User: The target is 6,7-dimethyl-8-ribityllumazine synthase from Bacteroidales.

Target sequence: MSTHTFFKESTTTPDASNMRFGLVVAEWNSHITDVLLDQAVCALLSAGAKKENIIIKRVPGSFELIFGCSELARYKGVDGIIAIGSVIRGDTPHFDYICNGVTQELARQNSTGEVPIIYGLLTTENEHQAIERIDGTVGRKGEEFAMTAIKMIDFSWSLKK

Starting binder sequence: MKELDLEKLKKMSMIELRQYLKDYFKENGDPKYKDSNSNDFSNPFYSLMIDVLAKIVEEAKKQ

In silico complex, binder last:
């Protein structure tokens, strides 16, 4: 059945009911990033997250994910952050430059910060490949980002106890 | 404003659901917000989206 993954309770996912999430979502390629966002939110709710503990902020494009994640982490009202973006080769002659820059800086923020930042940037050769990663053909990447966020927050909390 | 049919909505893909709720809100929402294309979460459309997702999850737990 076409929509049942996000309705299904995960038996291997930690309980998210006390976790606070920040989602930073790029507006560029919103027809992709909106679905990623919805999938992520639905998966978080299915794992027990409360909607009042989900903060969602938009930034113009994938490069701005860098600043958005840094500022949201400094806010201190979240336990984990999901960075959501989509860069498709052909949208810009700077495809490799954008993808590498965002990836390196999100990695750096993870190694120097207190809050895990989940890498939710799709980088694909064309729009069809991006669609396949959100429509169930190859996967529902937004659900995967959410599961990763829960597991990384749980990991972080297990070290701080 | 027409009531949303959760049994119909929970059978949709996420792509279908988002489009359905956009169309629903355009026809039935506050005229002030009808043409919003933003996923701005202060926008009433996305508040509706979140509320519908929460209800769909809640109903799915009964299966």
């Amino acid at each position: 059945m076409s929509t049942h993954t996000f309705f299904k309770e995960s038996t291997t996912t930690p309980d998210a009911s006390n976790m606070r999430f920040g989602l930073v979502v790029a507006e560029w390629n919103s027809h992709i990033t909106d679905v990623l966002l919805d999938q992520a939110v639905c998966a978080l709710l299915s794992a027990g997250a409360k909607k009042e503990n989900i903060i969602i902020k938009r930034v113009p494009g994938s490069f701005e994910l860098i600043f958005g994640c840094s500022e949201l982490a400094r806010y201190k009202g979240v336990d984990g952050i999901i960075a959501i973006g989509s860069v498709i080769r052909g949208d810009t002659p700077h495809f490799d430059y954008i993808c590498n820059g965002v990836t390196q800086e999100l990695a750096r923020q993870n190694s120097t910060g207190e809050v895990p930042i989940i890498y939710g940037l799709l980088t694909t050769e064309n729009e069809h490949q991006a669609i396949e990663r959100i429509d169930g053909t190859v996967g529902r990447k937004g659900e995967e980002f959410a599961m990763t966020a829960i597991k990384m927050i749980d990991f972080s909390w297990s070290l701080k106890k | 404003m027409k009531e949303l049919d959760l049994e119909k909505l929970k059978k949709m893909s996420m792509i279908e659901l988002r489009q359905y709720l956009k169309d629903y809100f355009k026809e039935n929402g506050d005229p002030k917000y009808k043409d919003s294309n933003s996923n701005d979460f202060s926008n009433p459309f996305y508040s509706l989206m979140i509320d519908v997702l929460a209800k769909i999850v809640e109903e799915a737990k009964k299966q």

Reply: Every statement about binding rests on a computed assessment of the interface, and neither structures nor outcomes are measured.

User: What happens on changing the binder's methionine 14, methionine 49 and aspartate 51 to tyrosine, and valine 57 to isoleucine?

Reply: This variant is predicted to bind more weakly. Neither design has a reliable placement on the target, so contacts cannot say why. The starting sequence remains the template, the best design so far.

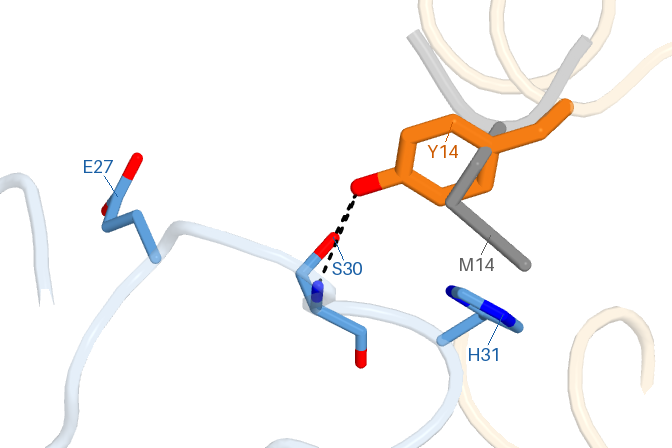
Methionine 14 to tyrosine near target Glu27, Ser30 and His31, with the old binder overlaid on the new pose, the old side chain gray, the new orange and target residues blue. Here and below, any dashes link polar atoms that lie close in one sampled model; only those that persist from model to model count as bonds in the text.

User: And aspartate 23 to glutamate, serine 47 to asparagine and alanine 60 to glutamate?

Reply: Together they are predicted to stabilize the complex greatly, giving a new template. A definite binding position emerges, but none of the new residues touches the target consistently, so their effect may be indirect.

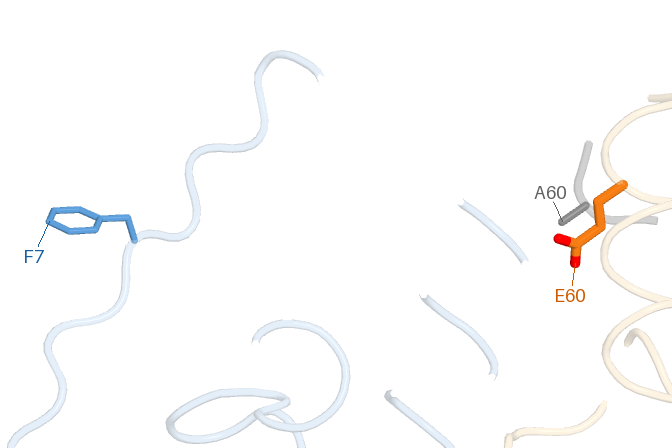
Alanine 60 to glutamate, with target Phe7.

User: What about aspartate 40 to leucine, aspartate 51 to isoleucine and leucine 53 to phenylalanine?

Reply: Much weaker binding is predicted, with no dependable docking. In the template, loop residue Asp40 pairs with target Arg58, and Asp51 in the third helix with target Lys51. Hydrophobic replacements cannot form these salt bridges, a plausible cost.

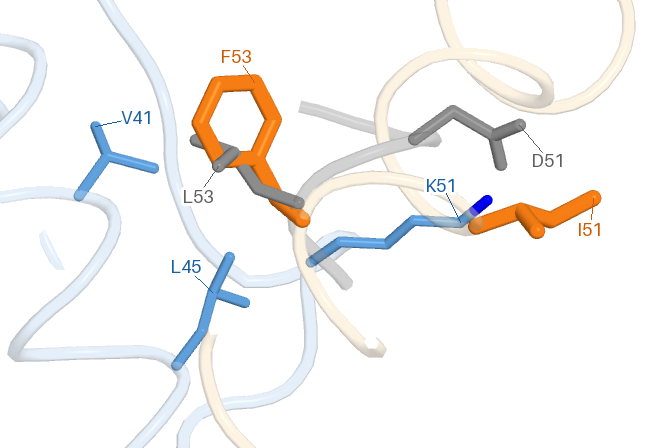
Leucine 53 to phenylalanine and aspartate 51 to isoleucine, overlaid on the earlier pose, with target Val41, Leu45 and Lys51.

User: Arginine 18 to histidine, tyrosine 46 to leucine, aspartate 51 to methionine and alanine 54 to proline?

Reply: These are predicted to destabilize the complex severely, leaving its arrangement uncertain. They remove Arg18's salt bridges to target Asp34 and Asp38, Tyr46's hydrogen bond to target Asp38, and Asp51's charge. Proline may also disrupt the third helix.

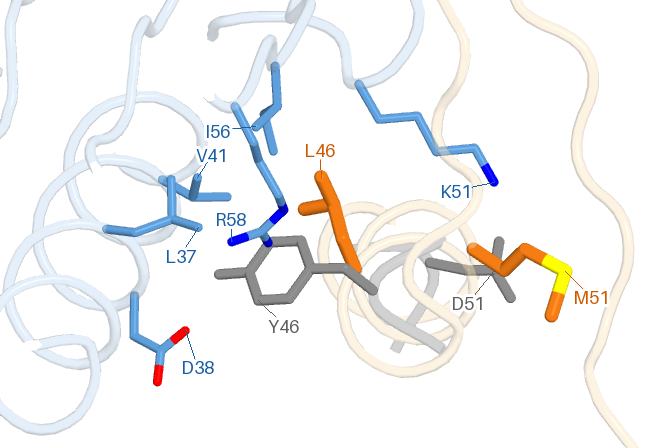
Tyrosine 46 to leucine and aspartate 51 to methionine, overlaid on the earlier pose, with target Leu37, Asp38, Val41, Lys51, Ile56 and Arg58.

User: Suppose we change arginine 18 to tyrosine, asparagine 39 to glycine and valine 57 to isoleucine.

Reply: The variant is predicted to bind far more weakly and has no clear placement. Tyrosine lacks the positive charge that suits Arg18, in the second helix, to the target's aspartates. Glycine may also loosen the loop where Asn39 hydrogen-bonds to the target backbone.

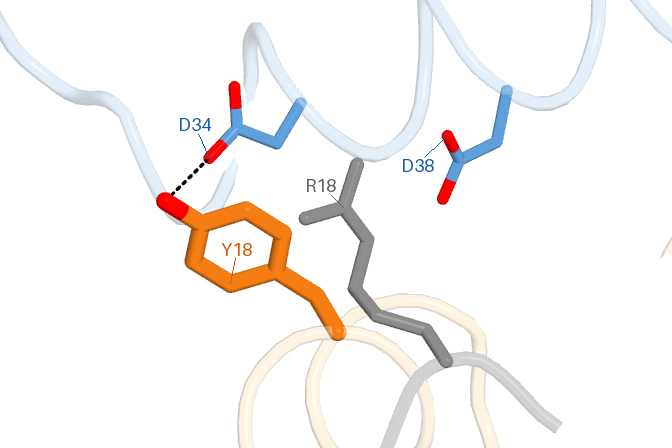
Arginine 18 to tyrosine, with target Asp34 and Asp38.

User: How about lysine 10 to serine, tyrosine 46 to glutamine, alanine 54 to glutamate and glutamate 59 to tyrosine?

Reply: This variant is predicted to bind more tightly and becomes the template. Gln46 packs less broadly than tyrosine but hydrogen-bonds to target Arg58 as well as Asp38. Glu54 gives up alanine's contact with target Leu45 and forms a salt bridge with target Lys51. The binder's Met14 and Ile15 also settle against target Val35. The added polar pairing may help, though no substitution is tested alone.

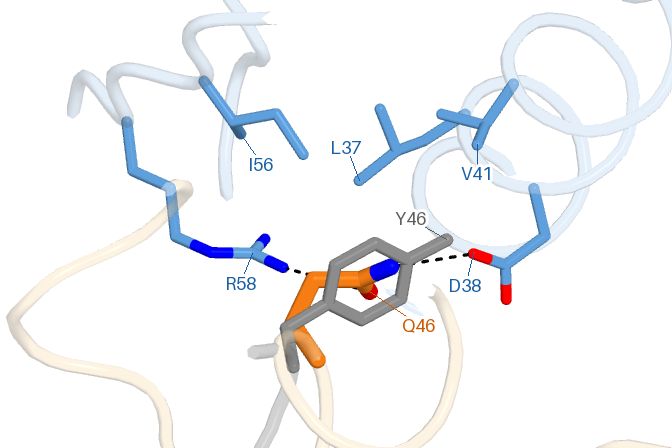
Tyrosine 46 to glutamine, with target Leu37, Asp38, Val41, Ile56 and Arg58.

User: Isoleucine 15 to valine, leucine 53 to glycine and glutamate 54 to valine?

Reply: A large destabilization is predicted, and docking becomes unreliable. Ile15 rests on target Val35, Ile134 and Asp135, and Leu53 on target Asp38, Val41 and Cys42. Smaller residues probably leave gaps, while Val54 cannot pair with target Lys51.

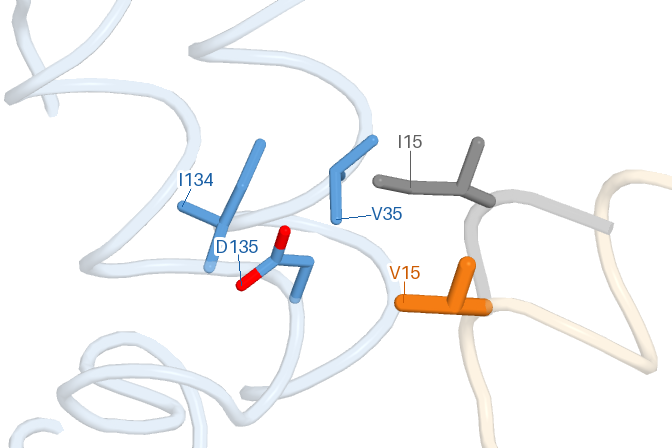
Isoleucine 15 to valine, with target Val35, Ile134 and Asp135.

User: What of proline 31 to glutamate, asparagine 43 to valine and lysine 55 to leucine?

Reply: Predicted binding is essentially unchanged, so the template stays. Of these positions, only Asn43 grazes the target, at Arg58. The binder's Asn39 and Asp40 lose contacts while Gln46 gains packing on target Ile56, with no evident net cost.

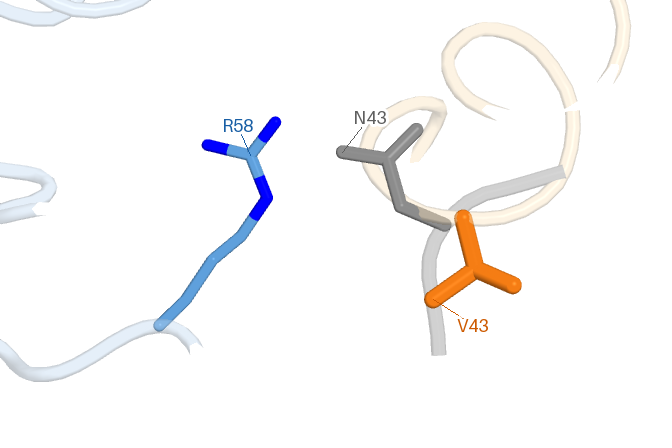
Asparagine 43 to valine, with target Arg58.

User: Leucine 9 to glutamate, methionine 12 to glutamine and aspartate 51 to glutamine?

Reply: The variant is predicted to bind much more weakly, without a trustworthy placement. Neutral glutamine cannot keep Asp51's salt bridge to target Lys51. Leu9 and Met12 have little or no target contact but might support the binder's fold.

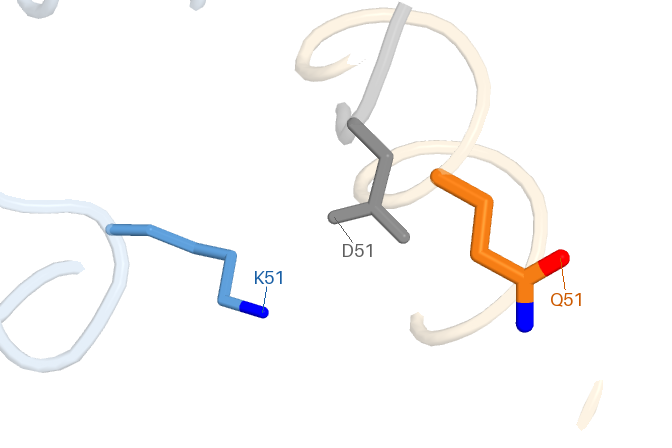
Aspartate 51 to glutamine, with target Lys51.

User: And serine 10 to histidine, methionine 12 to asparagine and glutamine 46 to tyrosine?

Reply: These are predicted to destabilize the complex sharply, and no clear docking remains. Gln46's hydrogen bond to target Arg58 may be missed, but an earlier template docks with Tyr46. The other substitutions, which only skirt the target's N-terminus, could therefore matter too.

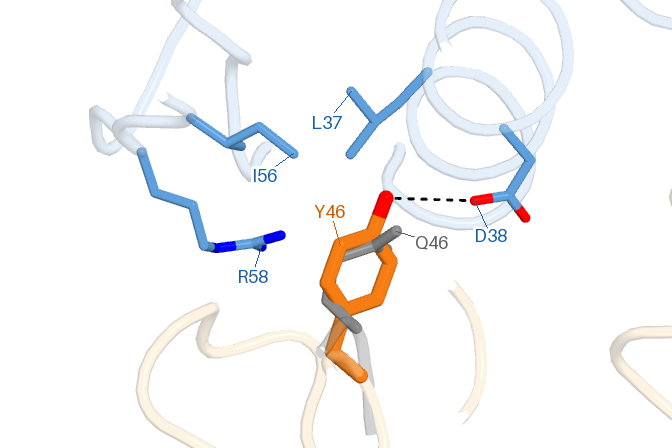
Glutamine 46 to tyrosine, with target Leu37, Asp38, Ile56 and Arg58.

User: What about glutamate 7 to lysine, aspartate 30 to valine, proline 44 to leucine and leucine 48 to phenylalanine?

Reply: The complex is predicted to be stabilized, making this the template. None of these positions touches the target consistently, before or after. The binder shifts, with Gln46 packing on target Ile56 and loop residues Asn39 and Asp40 losing contacts. The same exchange brings no gain in an earlier variant, so contacts leave this result unexplained.

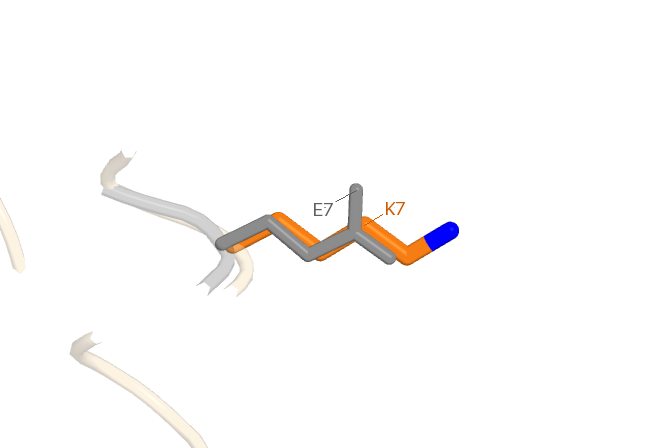
Glutamate 7 to lysine, with no target residue near enough to draw.

User: Serine 10 to lysine, asparagine 43 to valine and lysine 55 to leucine?

Reply: Weaker binding is predicted, so the template stands. Lys10 and the binder's Ile56 and Val57 gain packing on target Phe7, but Gln46 leaves target Ile56. The other two substitutions appear earlier in a neutral variant, which tentatively points to Lys10.

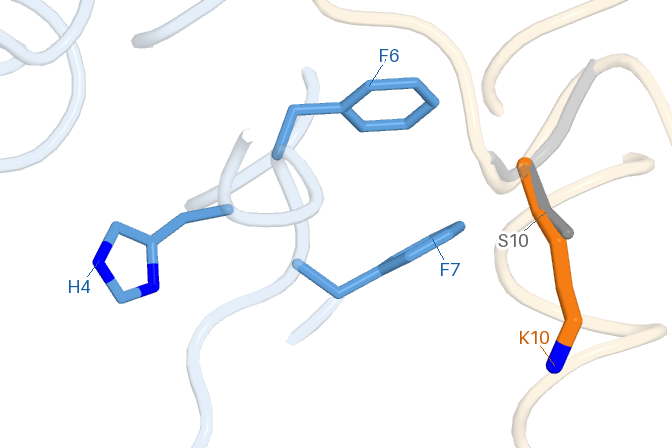
Serine 10 to lysine, with target His4, Phe6 and Phe7.

User: Methionine 12 to glycine, isoleucine 50 to leucine, leucine 53 to serine and glutamate 54 to glutamine?

Reply: This variant is predicted to bind far more weakly, its position uncertain. Ile50 and Leu53 both cover target Val41, and small, polar serine probably suits that surface poorly. Gln54 also lacks the charge to pair with target Lys51.

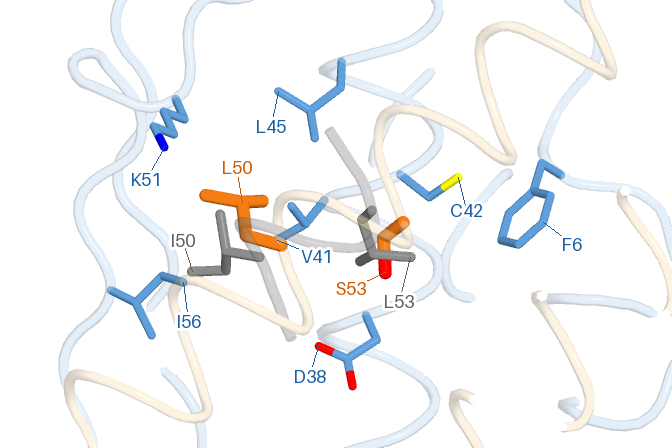
Isoleucine 50 to leucine and leucine 53 to serine, overlaid on the earlier pose, with target Phe6, Asp38, Val41, Cys42, Leu45, Lys51 and Ile56.

User: How about lysine 11 to isoleucine, methionine 12 to tryptophan, glutamine 46 to histidine and leucine 53 to valine?

Reply: They are predicted to destabilize the complex greatly, with no reliable fit. Lys11 and Met12 only brush target His4. Histidine may miss Gln46's hydrogen bond to target Arg58, and valine may not reach target Val41 and Cys42.

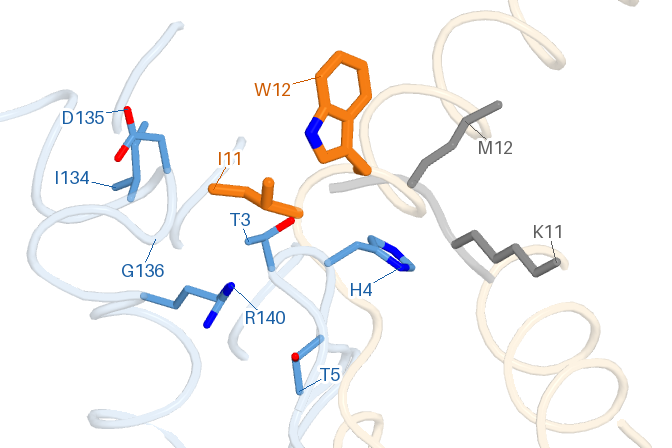
Methionine 12 to tryptophan and lysine 11 to isoleucine, overlaid on the earlier pose, with target Thr3, His4, Thr5, Ile134, Asp135, Gly136 and Arg140.

User: Methionine 12 to serine, methionine 14 to tryptophan, aspartate 51 to glutamate and leucine 53 to histidine?

Reply: Predicted binding is much weaker, and the placement is unresolved. Met14 and Leu53 lie against the target helix around Asp38, where rigid rings may fit badly. Glu51 keeps its charge, so either side-chain length matters or the other substitutions dominate.

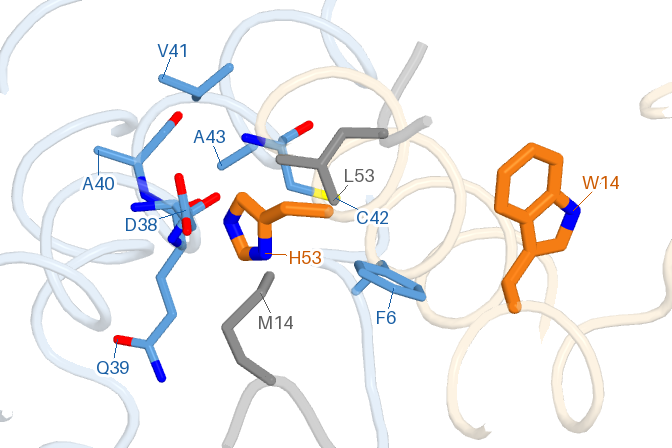
Methionine 14 to tryptophan and leucine 53 to histidine, overlaid on the earlier pose, with target Phe6 and Asp38 through Ala43.

User: And methionine 12 to asparagine, glutamine 46 to tyrosine, leucine 53 to valine and valine 57 to glutamine?

Reply: The variant is predicted to bind far more weakly and lacks a dependable docking. Val57 packs on target Leu45 and Ser46, and polar glutamine probably matches that leucine less well. The other substitutions each occur in earlier poor variants, so the cause is ambiguous.

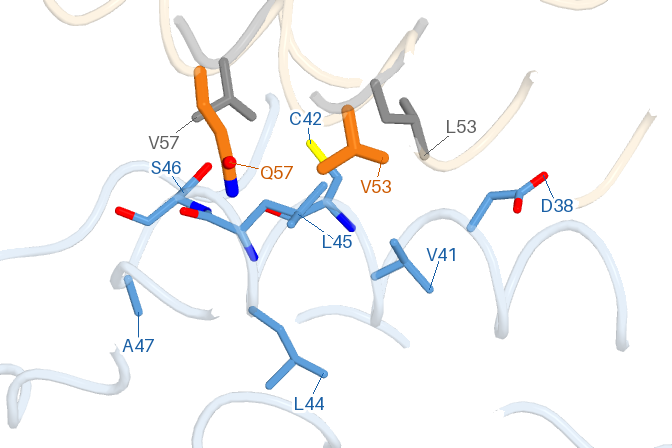
Leucine 53 to valine and valine 57 to glutamine, overlaid on the earlier pose, with target Asp38, Val41, Cys42 and Leu44 through Ala47.

User: Leucine 9 to phenylalanine, serine 13 to arginine, glutamine 46 to glycine and glutamate 54 to phenylalanine?

Reply: These are predicted to destabilize the complex strongly, although the binder still docks. Arg13 gains a hydrogen bond to the backbone of target Asp135, and Phe54 packs on target Leu45 and Lys51. That apparently cannot offset losing Glu54's salt bridge and Gln46's contacts with target Ile56 and Arg58.

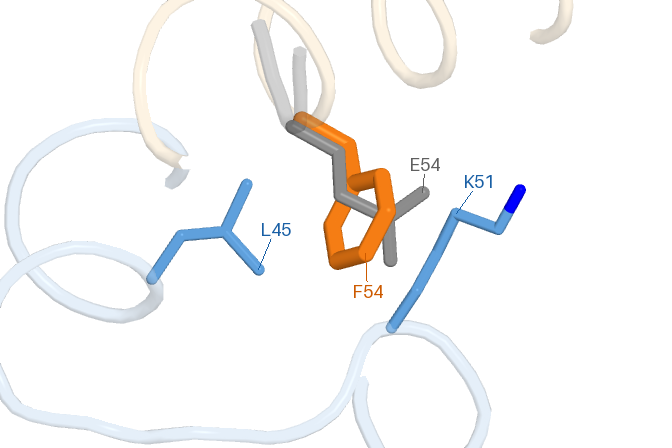
Glutamate 54 to phenylalanine, with target Leu45 and Lys51.

User: What about leucine 9 to glutamate, lysine 11 to histidine, leucine 17 to valine and isoleucine 50 to leucine?

Reply: Much weaker binding is predicted. Leu50 keeps isoleucine's contacts with target Val41 and Lys51 but loses target Ile56, suggesting that branching matters. Leu9 and Leu17 have no consistent target contact, so replacing them may instead disturb the fold.

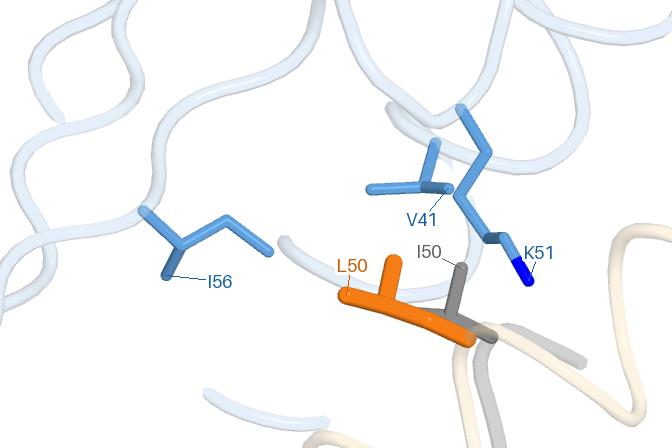
Isoleucine 50 to leucine, with target Val41, Lys51 and Ile56.

User: Which design is best overall, and what does this target want?

Reply: The best is the template that introduces Lys7, Val30, Leu44 and Phe48. It also carries Glu23, Asn47 and Glu60, along with Ser10, Gln46, Glu54 and Tyr59. It is predicted to bind far more tightly than the start, with a confidently modelled interface.

Its sequence: MKELDLKKLSKMSMIELRQYLKEYFKENGVPKYKDSNSNDFSNLFQNFMIDVLEKIVEYEKKQ

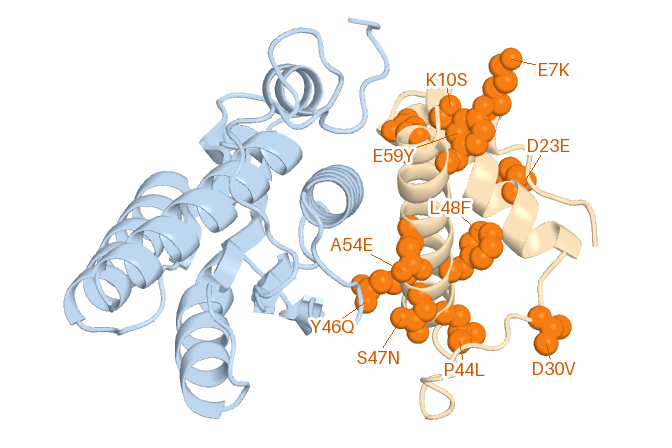
The final complex, with the target pale blue, the binder pale orange and side chains that differ from the start as orange spheres.

The predictions favor hydrophobic packing along the target's helix, bordered by complementary charges. In the binder's second helix, Met14 and Ile15 cover target Val35, while positively charged Arg18 pairs with target Asp34 and Asp38. The third helix places aliphatic Ile50 and Leu53 on target Val41, and Val57 on target Leu45. Its acidic Asp51 and Glu54 meet target Lys51, and polar Gln46 hydrogen-bonds to target Arg58.

The predictions disfavor removing those charges, shrinking or reshaping the packing residues, and putting proline or glycine in the middle of the third helix. Every variant replacing the binder's Met12 also fares poorly, despite its slight target contact. Because all substitutions come in groups, these preferences remain inferences about each position.